Engineer: The target is an AlpA family transcriptional regulator from Pseudomonadota, possibly just one domain of it: MIEDRYIRIKELAVMLSIGKSTIYRLVQENKFPKQIKLTERTAVWRLSVINAWVTEKENIQTVRNPQL

The starting design is an antibody Fv: VH: QVQLQQSGAELMKPGASVKISCKATGYTLTIYEAAWVKQRPGHGLEWIGEIVDPNLLRNYNEKFKGKATFTADTSSNTAYMQLSSLTSEDSAVYYCAREDEETEAFKYWGQGTTLTVSS VL: DIQMTQTTSSLSASLGDRVTISCRASQDLDDFLNWYQQKPDGTVKLLIYYASNLASGVPSRFSGSGSGTDYSLTISNLEQEDIATYFCQQDESPSETFGGGTKLEIK

Co-folded model of the target and the binder:
Amino acid sequence: MIEDRYIRIKELAVMLSIGKSTIYRLVQENKFPKQIKLTERTAVWRLSVINAWVTEKENIQTVRNPQL
Amino acid sequence: QVQLQQSGAELMKPGASVKISCKATGYTLTIYEAAWVKQRPGHGLEWIGEIVDPNLLRNYNEKFKGKATFTADTSSNTAYMQLSSLTSEDSAVYYCAREDEETEAFKYWGQGTTLTVSS
Amino acid sequence: DIQMTQTTSSLSASLGDRVTISCRASQDLDDFLNWYQQKPDGTVKLLIYYASNLASGVPSRFSGSGSGTDYSLTISNLEQEDIATYFCQQDESPSETFGGGTKLEIK
């Protein structure tokens, strides 16, 4: 079982293999979970929220293209 | 104040392996992240890769996959880089570096570890 | 991988001069660009982060500018302690990369 934790933009970029600018653009477009501001200058995401978002994207692709 | 203390200079033979350490001490000691940078004369700074806390995710520059291996001991706040199958091309100064939360850039740097590989 | 190019490898200037060091990326960095100073003894220091923000404790004679693929570090009123090599670095994408460096010498 993976325990929940906060992750910062660098870890998120590594996990998803996409650039930081892409992540922030997707947040702005309401296509990615919004960050949590722990302090004025510290923004994080909950790992559980990211994992749920990834799972949702995988399920949507499976339903839309079940036999590609 | 965060300080990064690297292990001392190494003189190695071709074909050997070496392990360089980077210990973080200072104001706040949390789960350790580290990036590693190679510097040869005339080649500037090369990013080797990083270990990303807390899951100890490893992100390698493709050029160094198979050459460098990152590990960490979170109980001692020490990161390690192992270089394998050494050649003269591995002779360089190696730095560890760490981001700070505010800048998200490499604010903290180790003093460097000189590696010399000679026959 | 994003390639970072500093076309000027070395540069000489006089005390009190204004010097500009250029850095070009192979793709848009969206300001995820940092500048570092490496002194002759090997000590490395963060100068500028996110293209234009001055790091804590760095003299105000240092400034960063640019956007997209083209960035610059400017040193005004050059001092003896500014003898160093200057590196740009992108941190937009996970395979972070450095420029080749620009060595600054003072006549």

How does it sit?

Analyst: Across a basic, largely helical surface. I number each chain sequentially and mark binder residues HC for heavy chain or LC for light chain; unmarked residues are the target's. HC E50, HC E99 and LC E96 form salt bridges with K10, while HC E33 pairs with R8, HC E102 with R41 and LC D91 with K20. CDR-H2 covers E11, V14 and M15, and LC E92 hydrogen-bonds to K20 and S21. All structures and binding changes here are computed, with no measurement to confirm them.

Engineer: In CDR-H2, HC V52 rests on E11 and HC L57 on M15. LC E96 pairs with K10, and HC L29 has no stable contact. Suppose HC L29A/V52I/L57F and LC E96D are introduced. What happens to binding?

Analyst: It likely improves, making this the running best. HC I52 now also reaches V14, HC F57 stays on M15, LC D96 keeps the salt bridge, and LC P94 gains S17 and I18. Larger nonpolar side chains may cover the V14/M15 patch better, though no replacement is isolated.

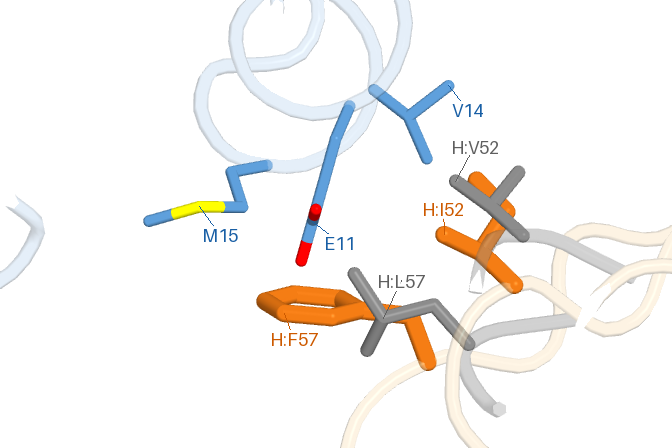
HC L57F/V52I beside E11, V14 and M15, with old side chains gray, new ones orange and target residues blue. These views use one predicted model apiece and draw its polar contacts as dashes; the text counts only contacts that most of the models share.

Engineer: LC D30 lies against S21, framework LC Y49 grazes R41, and LC E92 holds the K20/S21 backbone. How does binding shift, if at all, with LC D30R/Y49F/E92Q?

Analyst: Sharply downward, by prediction. No reliable pose emerges, so new contacts are unknown. Removing acids and adding arginine plausibly suits this basic surface poorly.

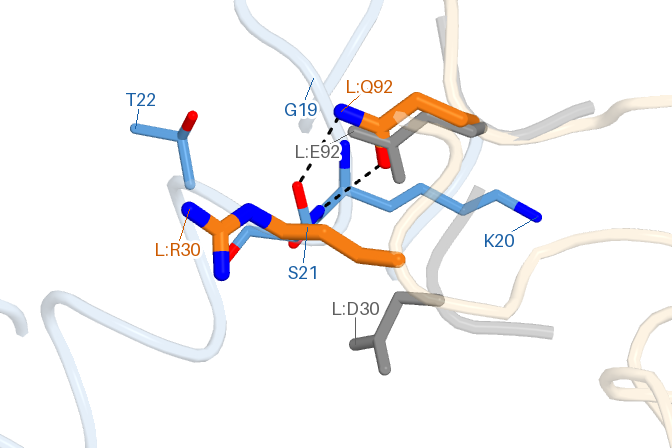
LC E92Q/D30R near G19, K20, S21 and T22.

Engineer: HC F106 brushes K10, LC F32 lies against K20 and Y24, and LC D91 pairs with K20. Does HC F106R with LC F32Y/D91S do anything to binding?

Analyst: Yes, it is predicted to weaken it. LC Y32 adds S21, but HC R106 puts positive charge beside K10, and LC S91 gives up the salt bridge and backbone hydrogen bond to K20. HC E104 pairs with K20 instead, apparently without making up the loss.

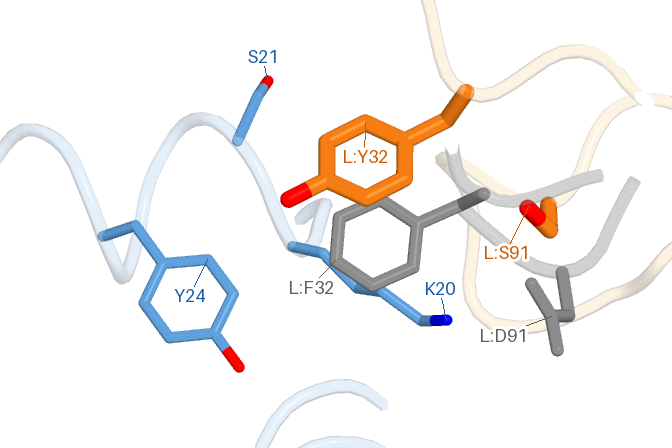
LC F32Y/D91S beside K20, S21 and Y24.

Engineer: Suppose we make LC F32Y/Y49S/D91E, again changing the ring on K20 and Y24, the light touch on R41 and the partner of K20?

Analyst: Binding probably weakens. LC Y32 again adds S21, and LC S49 leaves R41. LC E91 keeps the salt bridge, but both it and LC E92 lose a backbone-mediated hydrogen bond to K20. Geometry may matter alongside charge, although LC F32Y, shared with the previous variant, could also be responsible.

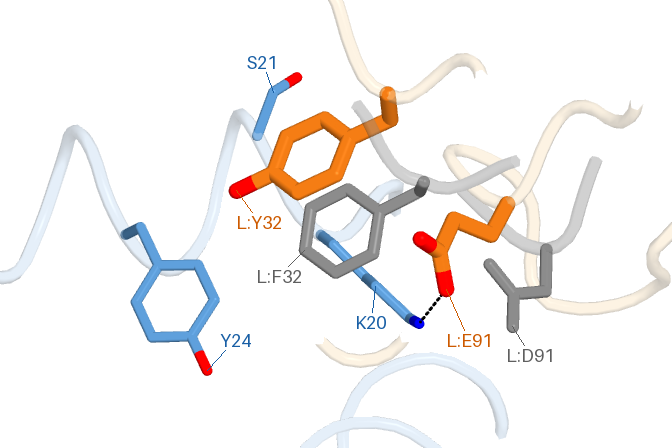
LC F32Y/D91E beside K20, S21 and Y24.

Engineer: HC N59 sits on V14, LC F32 on K20 and Y24, and LC Y49 just reaches R41. Can you tell me how binding shifts with HC N59T and LC F32W/Y49M?

Analyst: It shows no real predicted shift, so the running best stays. HC T59 and LC W32 keep the same partners, LC M49 leaves R41, and HC N55 gains hydrogen bonds to Y6 and E11. The R41 touch looks dispensable.

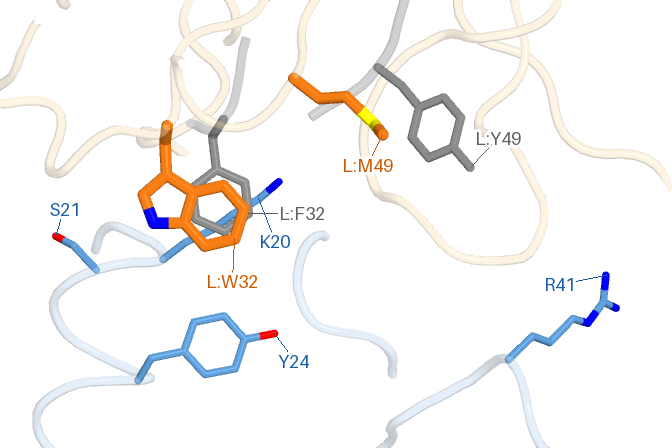
LC F32W/Y49M with K20, S21, Y24 and R41.

Engineer: HC I52 covers E11 and V14, HC L56 has no stable contact, and LC F32 meets K20 and Y24. Does HC I52K/L56G with LC F32I do anything?

Analyst: Not really; it is modelled as neutral and is not kept. HC K52 pairs with E11 but sits near the like-charged R8, and LC I32 loses Y24. New salt bridges from HC E101 to R8 and LC D91 to K10 may offset the lost packing.

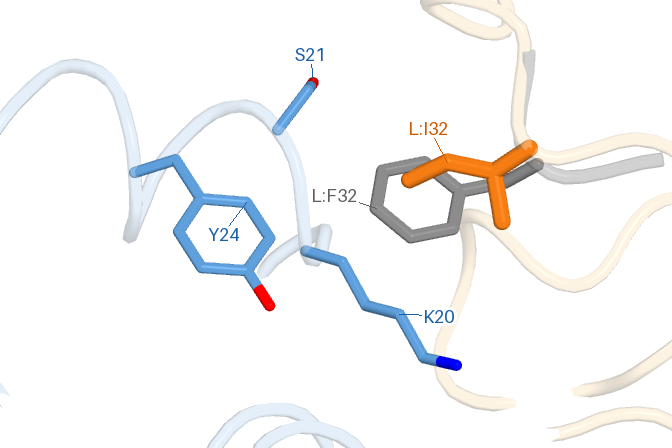
LC F32I beside K20, S21 and Y24.

Engineer: HC E50 and LC D96 both pair with K10, which HC F106 skims. What happens if HC E50Y/F106Y and LC D96G go in?

Analyst: Probably little change, and the running best stands. Both replaced acids lose their salt bridges, and the tyrosines make only slight contact. The pose shifts, bringing HC T30 onto L38 and HC I31 onto Y6 and R8. That may compensate, so the acids could still matter in the original pose.

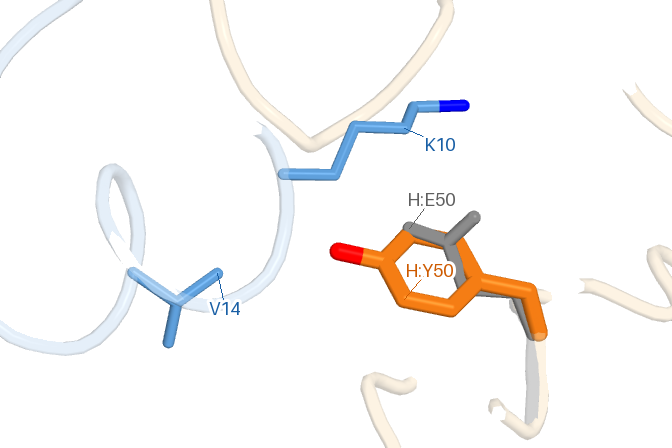
HC E50Y near K10 and V14, with the old binder overlaid on the new pose.

Engineer: HC I52 touches E11 and V14, HC N59 touches V14, and LC F32 touches K20 and Y24. Which way does binding move with HC I52L/N59F and LC F32P?

Analyst: Far downward in the prediction, with no trustworthy pose. Proline might distort CDR-L1, or phenylalanine might crowd V14, but there are no contacts to judge by.

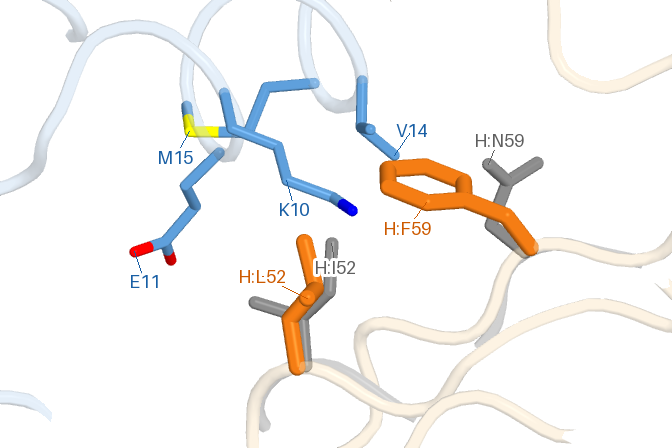
HC I52L/N59F near K10, E11, V14 and M15, overlaid on the earlier design's pose.

Engineer: HC D53 pairs with R5 but lies near the acidic E11. HC F106 skims K10, and LC E92 hydrogen-bonds to K20 and S21. Does HC D53N/F106Y with LC E92D affect binding?

Analyst: Yes, it is predicted to strengthen it, and this becomes the running best. HC N53 gives up R5 and hydrogen-bonds to E11, LC D92 preserves the hydrogen bonds, and HC Y106 has no stable contact. Relieving repulsion at E11 is a plausible reason, though the replacements are not separated.

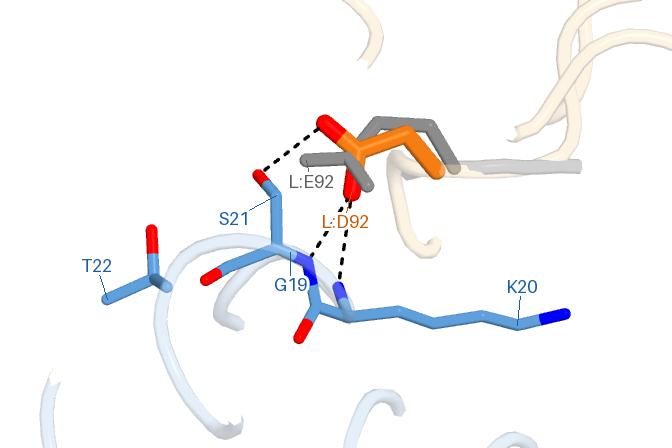
LC E92D beside G19, K20, S21 and T22.

Engineer: Suppose we introduce HC N53H/N55Y and LC S93L. HC N53 has that bond to E11, HC N55 grazes R5 and E11, and LC S93 grazes K10 and G19.

Analyst: Binding would probably weaken. HC H53 loses E11, HC Y55 settles on R5, and LC L93 only brushes I18 and G19. LC P94 trades S17 and I18 for A13. The added bulk seems not to repay the lost hydrogen bond and packing.

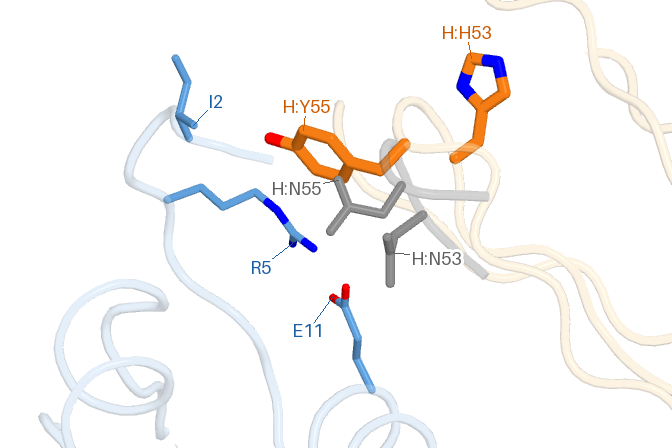
HC N55Y/N53H near I2, R5 and E11.

Engineer: HC I52 rests on E11, HC E101 on R8 and LC D30 on S21, while LC D92 holds K20 and S21. How does binding shift with HC I52Y/E101D and LC D30L/D92Y?

Analyst: Steeply downward, as computed, and no pose is dependable. Exchanging small light-chain acids for bulky uncharged residues may disrupt the fit around K20 and S21, but the heavy-chain replacements could contribute too.

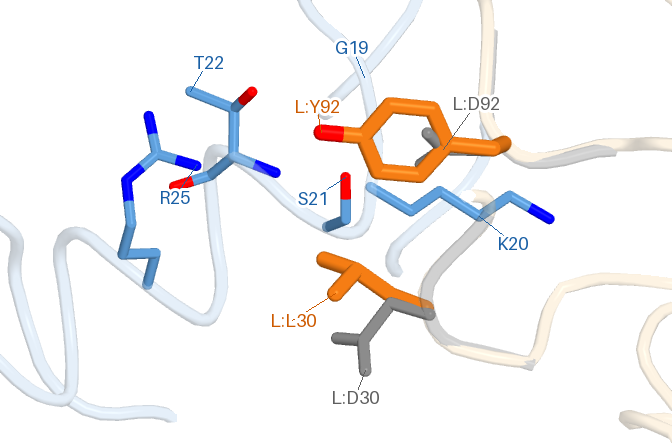
LC D92Y/D30L near G19, K20, S21, T22 and R25, overlaid on the earlier design's pose.

Engineer: In the running best, neither HC E33 nor HC A34 in CDR-H1 has a stable contact, and LC D96 pairs with K10. Does HC E33Y/A34L with LC D96E do anything?

Analyst: Yes, predicted binding strengthens, giving a new running best. HC Y33 lies against R8 and K10, HC E99 gains salt bridges to both, and LC E96 keeps K10. HC L34 makes no stable contact. An aromatic ring suits the long aliphatic stems of arginine and lysine, and may help position them for the acids.

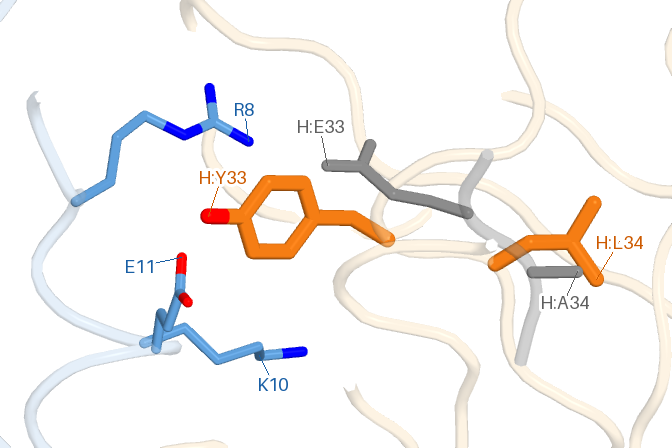
HC E33Y/A34L near R8, K10 and E11, with the old binder overlaid on the new pose.

Engineer: HC Y33 covers R8 and K10, and HC Y106 now hydrogen-bonds to K10. LC D92 holds K20 and S21, and LC S93 skims G19. Suppose HC Y33R/Y106H and LC D92L/S93A are introduced?

Analyst: Binding probably weakens greatly, and no convincing pose remains. Arginine would face positive charges, and leucine has no side-chain hydrogen bonds to offer; either could explain it.

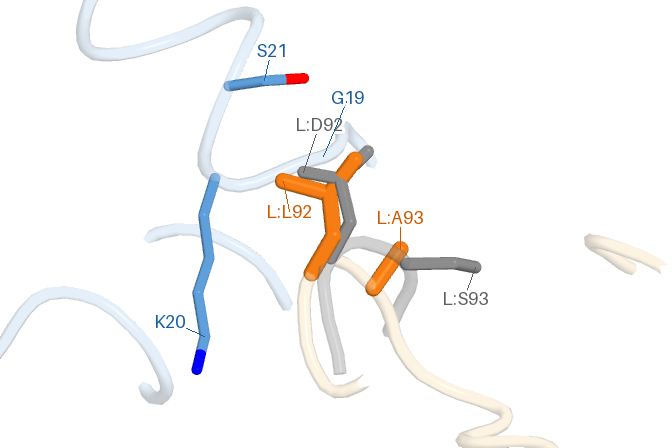
LC D92L/S93A near G19, K20 and S21, overlaid on the earlier design's pose.

Engineer: HC Y32 and HC N55 lack stable contacts, and LC D30 lies against S21. Can you say how binding shifts with HC Y32P/N55F and LC D30S?

Analyst: It is predicted to fall a long way. HC P32 and HC F55 gain nothing, and LC S30 only grazes S21. HC E99 loses R8, HC F57 loses V14 and LC P94 loses S17. Proline may disturb the loop carrying HC Y33, but the contacts do not single out a cause.

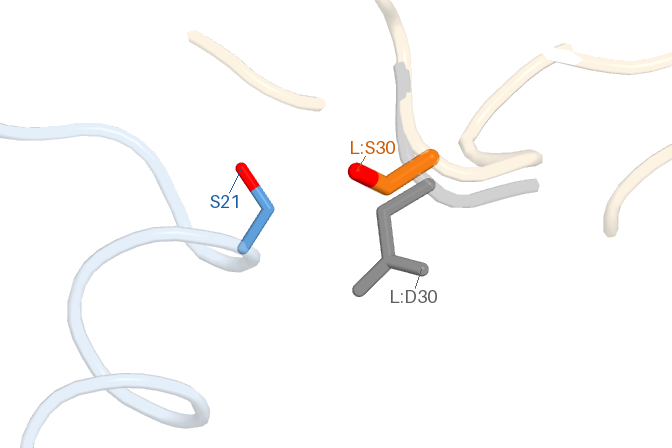
LC D30S beside S21.

Engineer: HC Y33 meets R8 and K10, and HC I52 meets E11 and V14. HC E101 pairs with R8, and HC E104 brushes I9. Does HC Y33W/I52Y/E101D/E104L change binding?

Analyst: Yes, it greatly weakens predicted binding. HC W33 leaves R8 and spreads over K10, E11 and V14, HC Y52 loses V14, and HC L104 makes no stable contact. HC D101 keeps R8, but HC E99 loses it, and HC F57 leaves M15. The larger rings may crowd each other.

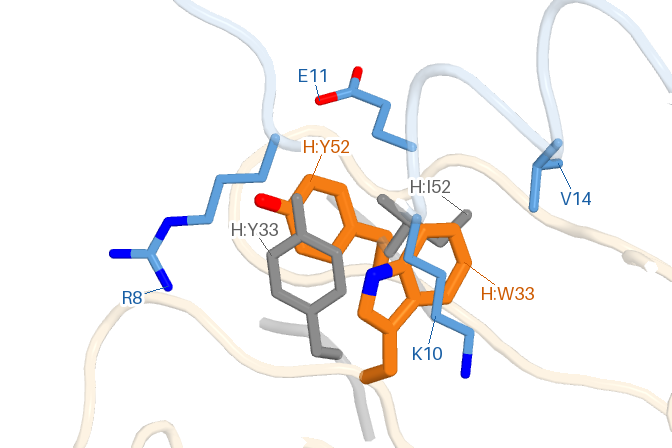
HC Y33W/I52Y beside R8, K10, E11 and V14.

Engineer: What happens with HC A29L/Y33E and LC D30N/D31K? HC Y33 covers R8 and K10, LC D30 touches S21, and the other positions have no stable contact.

Analyst: Binding would probably drop markedly. HC E33 pairs with R8, but HC E99 loses that salt bridge, and HC F57 leaves E11 and M15. LC N30 still touches S21, while HC L29 and LC K31 stay clear. This fits a preference for tyrosine at HC 33, though the more positive CDR-L1 may also hurt.

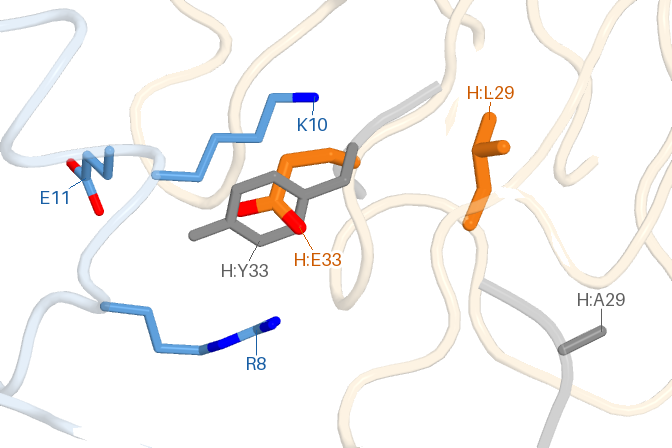
HC Y33E/A29L near R8, K10 and E11.

Engineer: HC E99 bridges R8 and K10, HC N55 has no stable contact, and LC D30 touches S21. Where does binding move with HC N55F/E99A and LC D30S?

Analyst: A long way down, by prediction. HC A99 loses both salt bridges, HC F55 gains nothing and LC S30 only skims S21. HC Y33 leaves R8 and HC Y106 loses K10, although HC E104 picks up K10 and K20. HC E99 looks important, but the other replacements also appeared in an earlier, much weaker variant, so its share is uncertain.

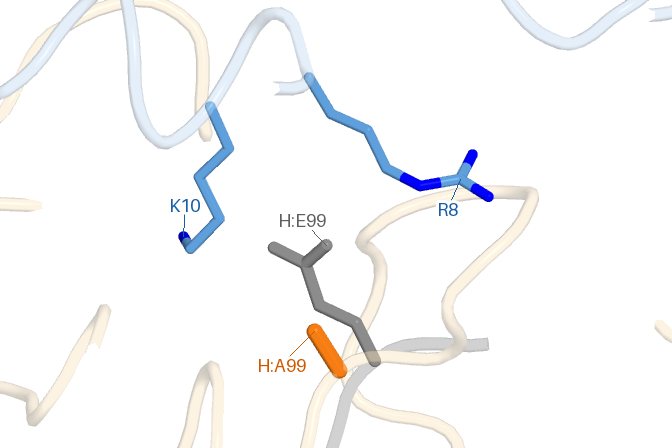
HC E99A near R8 and K10.

Engineer: Which design is best overall?

Analyst: The one carrying HC L29A/E33Y/A34L/V52I/D53N/L57F/F106Y and LC E92D, with LC 96 back at glutamate. Its predicted binding is far better than the start's, and its modelled interface is moderately confident.

The sequence is: VH: QVQLQQSGAELMKPGASVKISCKATGYTATIYYLAWVKQRPGHGLEWIGEIINPNLFRNYNEKFKGKATFTADTSSNTAYMQLSSLTSEDSAVYYCAREDEETEAYKYWGQGTTLTVSS VL: DIQMTQTTSSLSASLGDRVTISCRASQDLDDFLNWYQQKPDGTVKLLIYYASNLASGVPSRFSGSGSGTDYSLTISNLEQEDIATYFCQQDDSPSETFGGGTKLEIK

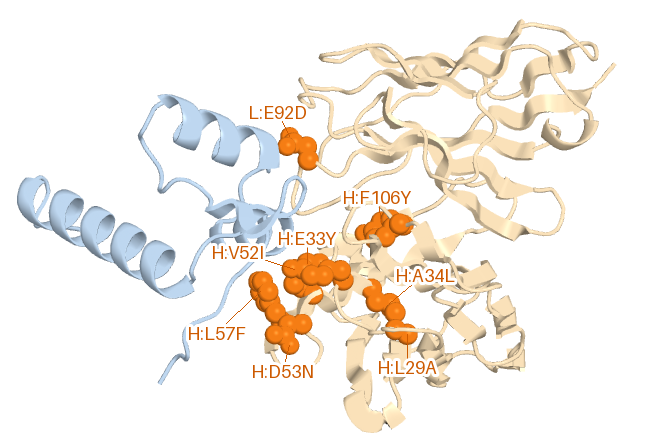
The whole final complex, with the target pale blue, the binder pale orange and side chains that differ from the start as orange spheres.

Engineer: What does this target want from a binder?

Analyst: The predictions favor acids around R8 and K10, at HC 50, HC 99, HC 101 and LC 96, with tyrosine at HC 33 against the basic side chains' stems. They favor HC I52 and HC F57 over E11, V14 and M15, neutral asparagine at HC 53, and LC P94 on V14, S17 and I18. Around K20 and S21, they favor aspartates at LC 30, LC 91 and LC 92, with a ring at LC 32 reaching Y24.

They disfavor added positive charge facing R8, K10 or K20, tyrosine at HC 52, proline at position 32 of either chain, and removing the acid at LC 30 or LC 92. Every variant combines replacements, so each preference remains an inference.